The target is a bacterial SCP2 domain-containing protein: MAEVKVKEGEELNGLGVILKETMDKNLQDPGKYRAVEKLNASVVIRETSSRVAVTLHFRRGEIEIQNDAIERPTAYQEAGFENLAYISSGQLSPTWALLTGKMRVRGNLLTLLKISRIMVLKG

The starting design is a helical minibinder of 82 residues: MRRELRAFRRAMRRTSRDPERALVILRFYRAHFYERPGPEARRVAERIDRAIDEAERLLKRHGKERARRYVERFRREFDREQ

Predicted starting complex, target first:
Amino acid sequence: MAEVKVKEGEELNGLGVILKETMDKNLQDPGKYRAVEKLNASVVIRETSSRVAVTLHFRRGEIEIQNDAIERPTAYQEAGFENLAYISSGQLSPTWALLTGKMRVRGNLLTLLKISRIMVLKG
Amino acid sequence: MRRELRAFRRAMRRTSRDPERALVILRFYRAHFYERPGPEARRVAERIDRAIDEAERLLKRHGKERARRYVERFRREFDREQ
């Protein structure tokens, strides 16, 4: 069964724990796994006020999460904690969050769109 | 810590009619309060953790309406404790 692996020796920060739990649930859906299966990218996700961050590594079928931001990720997204919670719960669409300034993004937007399939609770 | 508690209460009000969405909010705030230092933050995190366990149990065994009622009761009790 597909799951996000934690980088060896790491104890995930709280953001990482939530993201791993959400992604592990979504990855049980073969269609969602297939959406990211061929992805080769790194994605940093940061909470604005605490600056807590994690990095996701997609390596063509393997997904790994680690604490902290790497220097040159393929894509980067940042939002306040309240907005991350609303996005993950399906109450705020990632697109709407971007258009209204509730989320900032940099880098490859296609990558962020692909991973959204596994990072958002579907009703 | 007051600002964070207000944000949590606001988020719970928005999701209390949908227990599955409420559970996502609870998980986010559980993690947030566990990372925050101090015994008060720890107590809040543990309170939320117990609410998650009970809401999930109710959702699995009794369905959405029972879980929704529990989440509403949790929210009201939590508000009174503040």

The target site is mostly helical. It combines nonpolar side chains (Leu15, Ile18, Phe81, Leu84, Ala85) with polar ones (Glu21, Glu82, Tyr86, Ser88), and loops add Asn13 and Gln91. All structures and binding effects here are computed, not measured. Each mutant is made from, and compared with, the best design so far, called the parent sequence. Substitutions are always in the binder.

What does Val24→Leu + Phe28→Ser do in helix 2? Predicted binding is reduced. One aliphatic side chain grows, while an aromatic ring gives way to a small hydroxyl group. Neither the starting design nor the mutant can be placed reliably on the target, so contacts cannot explain the difference.

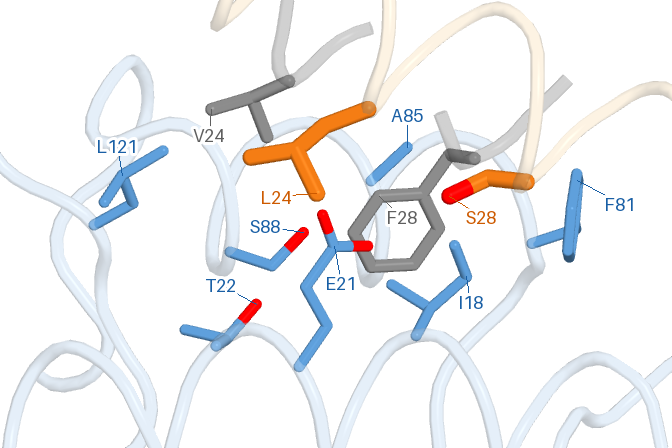
Val24→Leu + Phe28→Ser, with old side chains in gray, new ones in orange, and target residues including Ile18, Phe81 and Leu121 in blue. Throughout, dashed lines are the polar contacts of just the one model drawn; only those that persist from model to model count as bonds in the text.

How does Phe28→Leu + Tyr29→Ile fare? It reduces predicted binding. Neighbouring aromatics in helix 2 become branched aliphatics, and the binding mode remains uncertain. Hydrophobic character alone seems insufficient for this pair.

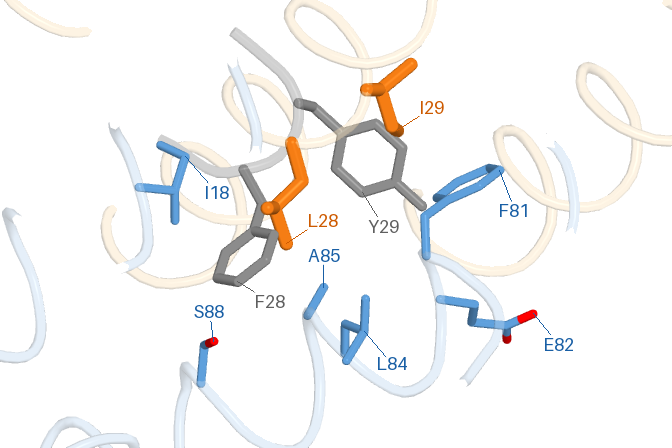
Phe28→Leu + Tyr29→Ile beside target Ile18, Phe81, Glu82 and Ala85.

What follows from Ala11→Asn + His32→Ile? Predicted binding is reduced. Helix 1 gains a polar amide and helix 2 a β-branched hydrophobe. Both suit helices only modestly, but without a dependable docked structure the cause stays open.

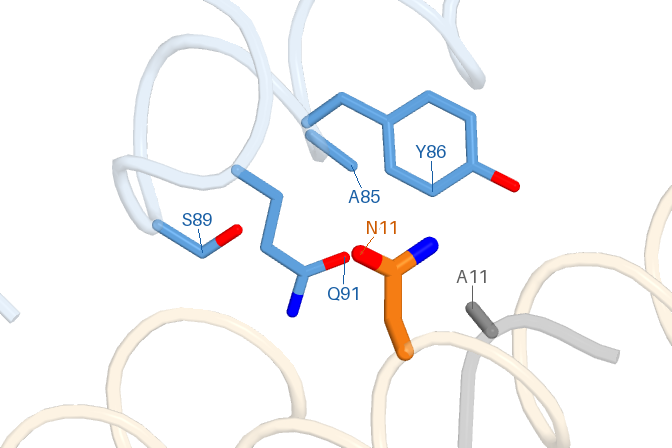
Ala11→Asn with target Ala85, Tyr86, Ser89 and Gln91.

What happens with Phe28→Glu + Glu35→Trp? The result is reduced predicted binding. In effect, an acid and an aromatic trade places along helix 2, and the binder still finds no well-defined position on the target.

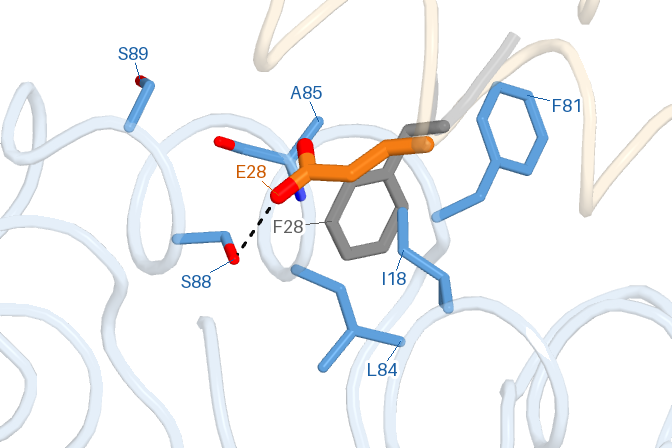
Phe28→Glu near target Ile18, Phe81, Leu84 and Ser88.

How does Ile25→Lys compare? Predicted binding is reduced, and the starting design remains the parent sequence. A flexible cation replaces a hydrophobe in helix 2. The loss of nonpolar surface may matter, though the docking is too uncertain to show it.

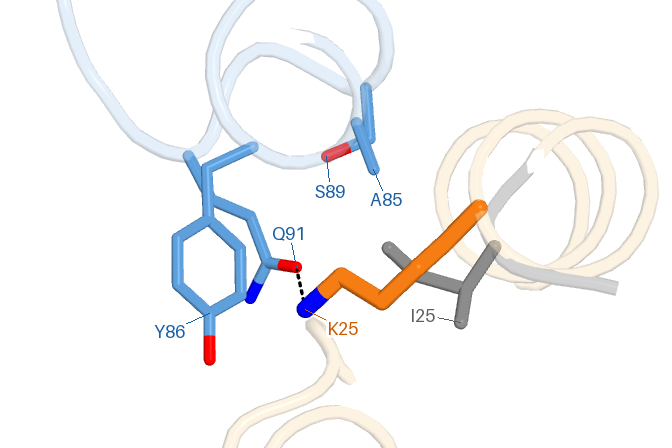
Ile25→Lys with target Ala85, Tyr86, Ser89 and Gln91.

What does Phe28→Trp do? Predicted binding is greatly improved, and this mutant becomes the parent sequence. The binder now docks in a defined way, with Trp28 of helix 2 nestled against target Leu15, Ile18, Phe81, Leu84, Ala85 and Ser88 and hydrogen-bonded to Ser88. Indole offers a broad nonpolar face together with an NH donor. Phe, Ser, Leu and Glu all lack that combination, which plausibly explains why tryptophan suits this greasy patch with a hydroxyl at its edge.

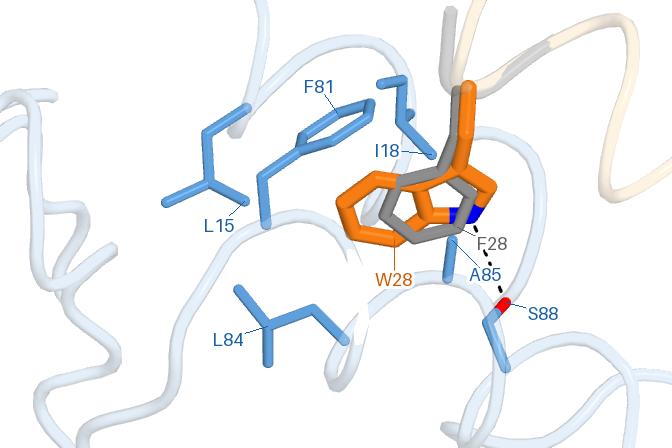
Phe28→Trp among target Leu15, Ile18, Phe81, Leu84, Ala85 and Ser88.

What comes of Tyr29→Val, next door? Predicted binding is sharply reduced. Tyr29 rests against target Phe81 in the parent sequence, whereas the valine mutant has no reliable binding mode. A short, branched side chain probably cannot replace the contact between rings.

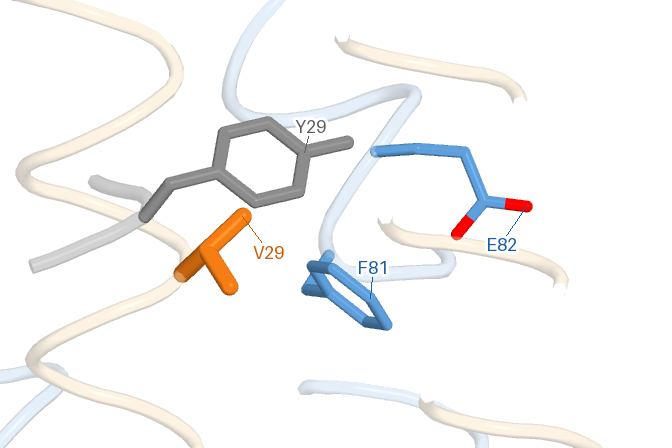
Tyr29→Val beside target Phe81 and Glu82.

How does Arg10→Val + Ile25→Phe turn out? It greatly reduces predicted binding. Arg10 in helix 1 forms a salt bridge with target Glu82, and Ile25 lies against target Ala85 and Ser89. With both replaced, the defined docking is lost. The missing charge, crowding by the ring, or both could be responsible.

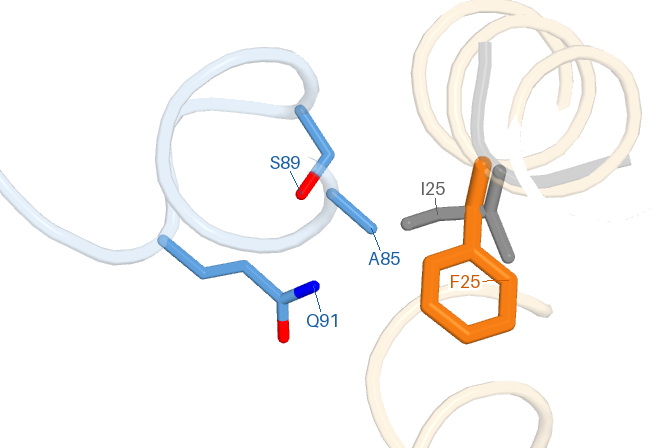
Ile25→Phe with target Ala85, Ser89 and Gln91.

What is the effect of Trp28→Phe + Tyr29→Phe? Predicted binding is strongly reduced. Both positions stay aromatic, yet the binder no longer settles on the target. Position 28 gives up its larger ring and its donor to target Ser88, reverting to the starting residue. That alone could account for the loss, so the value of the Tyr29 hydroxyl is unresolved.

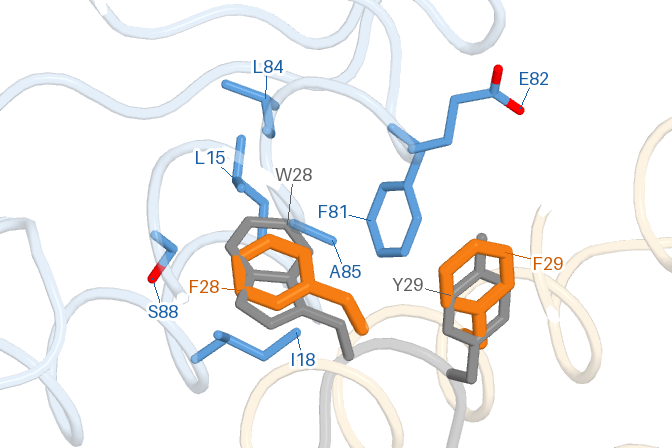
Trp28→Phe + Tyr29→Phe near target Leu15, Ile18, Phe81 and Ser88.

What happens with Ala7→Ser + Glu35→Asp? Predicted binding is improved, and both substitutions enter the parent sequence. In helix 1, Ala7 only grazes target Glu82, while Ser7 hydrogen-bonds to it. In helix 2, Glu35 has no lasting partner, but Asp35 touches target Asn13, Gly14 and Val52 and hydrogen-bonds to the backbone of Gly14 and Leu15. The shorter acid seems better placed to meet those NH groups, although neither substitution is tested alone. Elsewhere, binder Ile25 gains contact with target Tyr86, while binder Thr15 and Arg21 lose contacts with target Gln91 and Gly90, respectively.

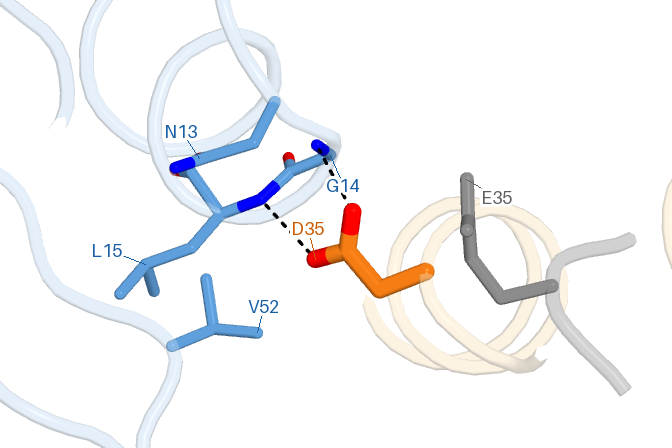
Glu35→Asp with target Asn13, Gly14, Leu15 and Val52.

How does Val71→Ile + Gln82→His fare? Predicted binding is essentially unchanged, and the parent sequence stays. Binder positions 71, in helix 4, and 82, at the chain's end, make no persistent target contact before or after.

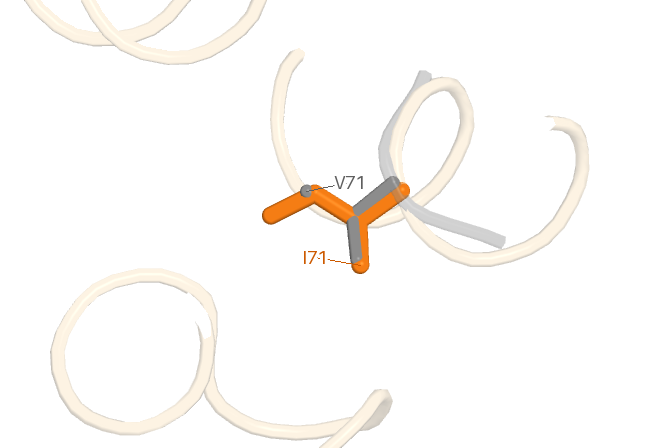
Val71→Ile, with no target residue near enough to draw.

What does Trp28→Met + His32→Leu do? It reduces predicted binding. Met28 still meets target Ile18, Phe81, Leu84 and Ala85, but loses the tryptophan's contacts with Leu15, Leu19 and Ser88, including the hydrogen bond. Leu32 touches target Phe81 just as histidine does. Some packing against target Tyr86 and Asn13 also disappears. The less complete fit at position 28 is the likelier cause.

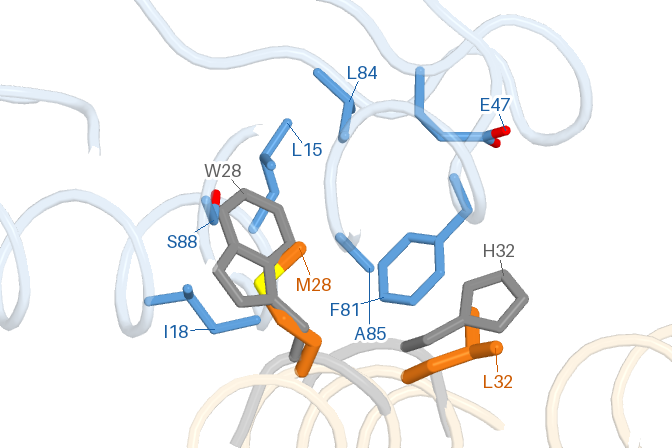
Trp28→Met + His32→Leu near target Leu15, Ile18, Phe81 and Ser88.

What follows from His62→Glu? Predicted binding stays about the same, so the substitution is not kept. Neither side chain engages the target steadily from helix 3, which is probably why the added charge matters little.

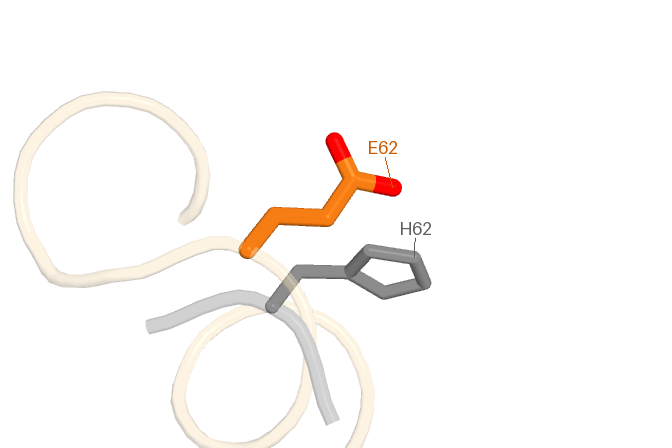
His62→Glu, with no target residue close enough to show.

How does Arg14→Gly + Glu20→Leu compare? Predicted binding is reduced. Arg14 in helix 1 lies against target Tyr86 and hydrogen-bonds to it, whereas glycine merely brushes target Gln91 and may loosen the helix. In helix 2, Leu20 loses the glutamate's faint contact with target Gly123. A new hydrogen bond from binder Arg21 to the backbone of target Ser89 apparently does not compensate.

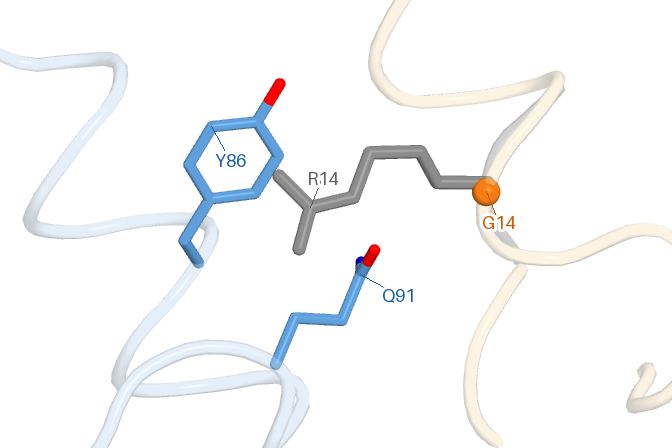
Arg14→Gly beside target Tyr86 and Gln91.

What comes of His32→Met + Arg47→Glu? Predicted binding is greatly improved, making this the parent sequence. Local contacts explain little: position 32 touches target Phe81 either way, and position 47 in helix 3 has no steady partner. Elsewhere, the backbones of binder Ala11 and Thr15 gain hydrogen bonds to target Tyr86, and Thr15 also bonds to target Gln91. Ala11 and Arg14 stop packing against that tyrosine, and binder Asp35 loses its bond to target Leu15. Flexible methionine may let the binder reseat, but the charge reversal could also contribute.

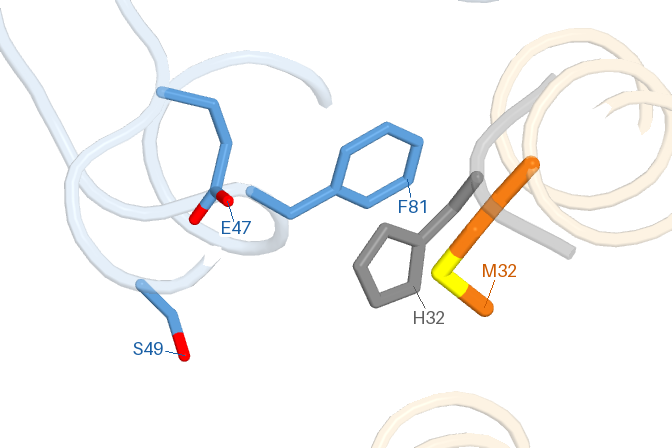
His32→Met with target Glu47, Ser49 and Phe81.

What is the effect of Arg14→Asp + Glu81→Asp? A large reduction in predicted binding results. In this parent sequence, Arg14 forms a salt bridge with target Glu82. Asp14 instead hydrogen-bonds to target Tyr86, and the hydrogen bonds from binder Ala11 and Thr15 to target Tyr86 and Gln91 give way to simple packing. Binder position 81, in helix 4, stays out of the interface, so reversing the charge near target Glu82 is the probable cause.

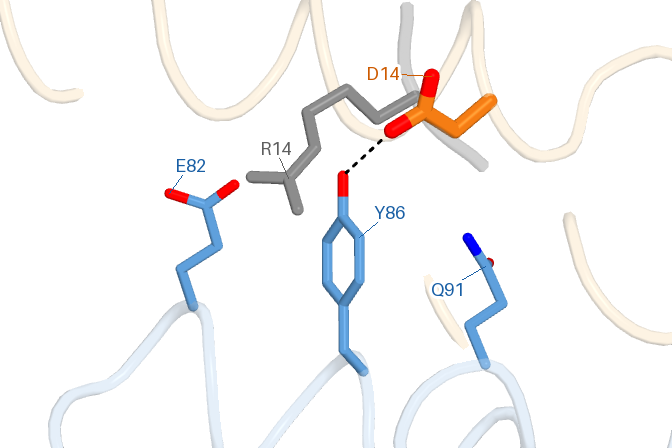
Arg14→Asp beside target Glu82, Tyr86 and Gln91.

How does Arg10→Val + Ile25→Ser turn out? Predicted binding is greatly reduced. Val10 cannot form the salt bridge to target Glu82 and only skims Tyr86. Ser25 gives up the isoleucine's packing on target Ala85 and Tyr86 for a glancing touch on Gln91. Binder Ala11 and Thr15 lose their hydrogen bonds too. New contacts, including a salt bridge from binder Arg27 to target Glu21, seem unable to offset this, and the two substitutions' effects cannot be separated.

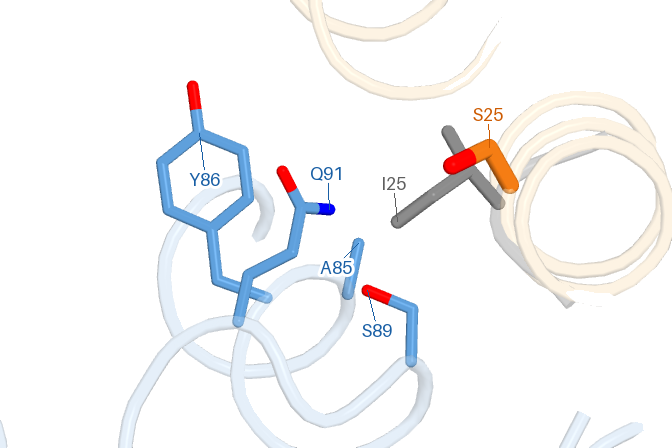
Ile25→Ser with target Ala85, Tyr86, Ser89 and Gln91.

The best design overall carries Ala7→Ser + Phe28→Trp + His32→Met + Glu35→Asp + Arg47→Glu, with a confidently modelled interface and predicted binding far above the start: MRRELRSFRRAMRRTSRDPERALVILRWYRAMFYDRPGPEARRVAEEIDRAIDEAERLLKRHGKERARRYVERFRREFDREQ

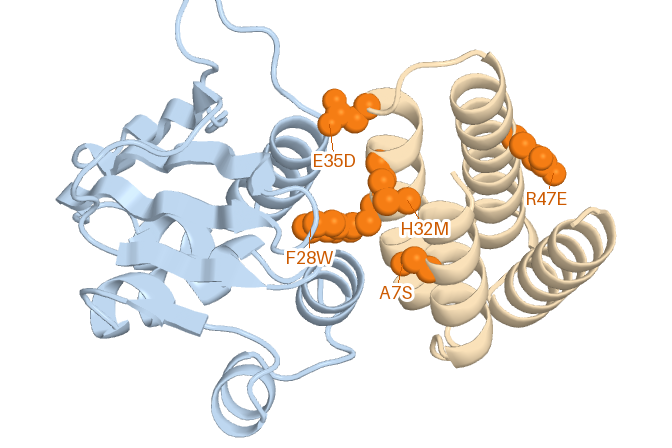
The final complex, with the target in pale blue, the binder in pale orange and side chains that differ from the start as orange spheres.

For this target, the predictions favor above all a tryptophan at binder position 28, covering the nonpolar patch around target Leu15, Ile18 and Phe81 while bonding to Ser88. Around it, they favor tyrosine at 29 against target Phe81 and a medium aliphatic side chain at 25 against target Ala85 and Tyr86. Methionine at 32, also on Phe81, and a short acid at 35, by the backbone of target Gly14, belong to the preferred interface, though each arrives with another substitution. From helix 1 and the following loop, the favored arrangement sets arginines 10 and 14 against target Glu82 and offers hydrogen bonds to target Tyr86 and Gln91.

The predictions disfavor replacing Trp28 or shrinking Tyr29. On the evidence of mostly paired substitutions, they also disfavor removing either arginine or making position 25 polar or aromatic. The changes tried away from the interface, at binder positions 62, 71 and 82, offer no predicted gain.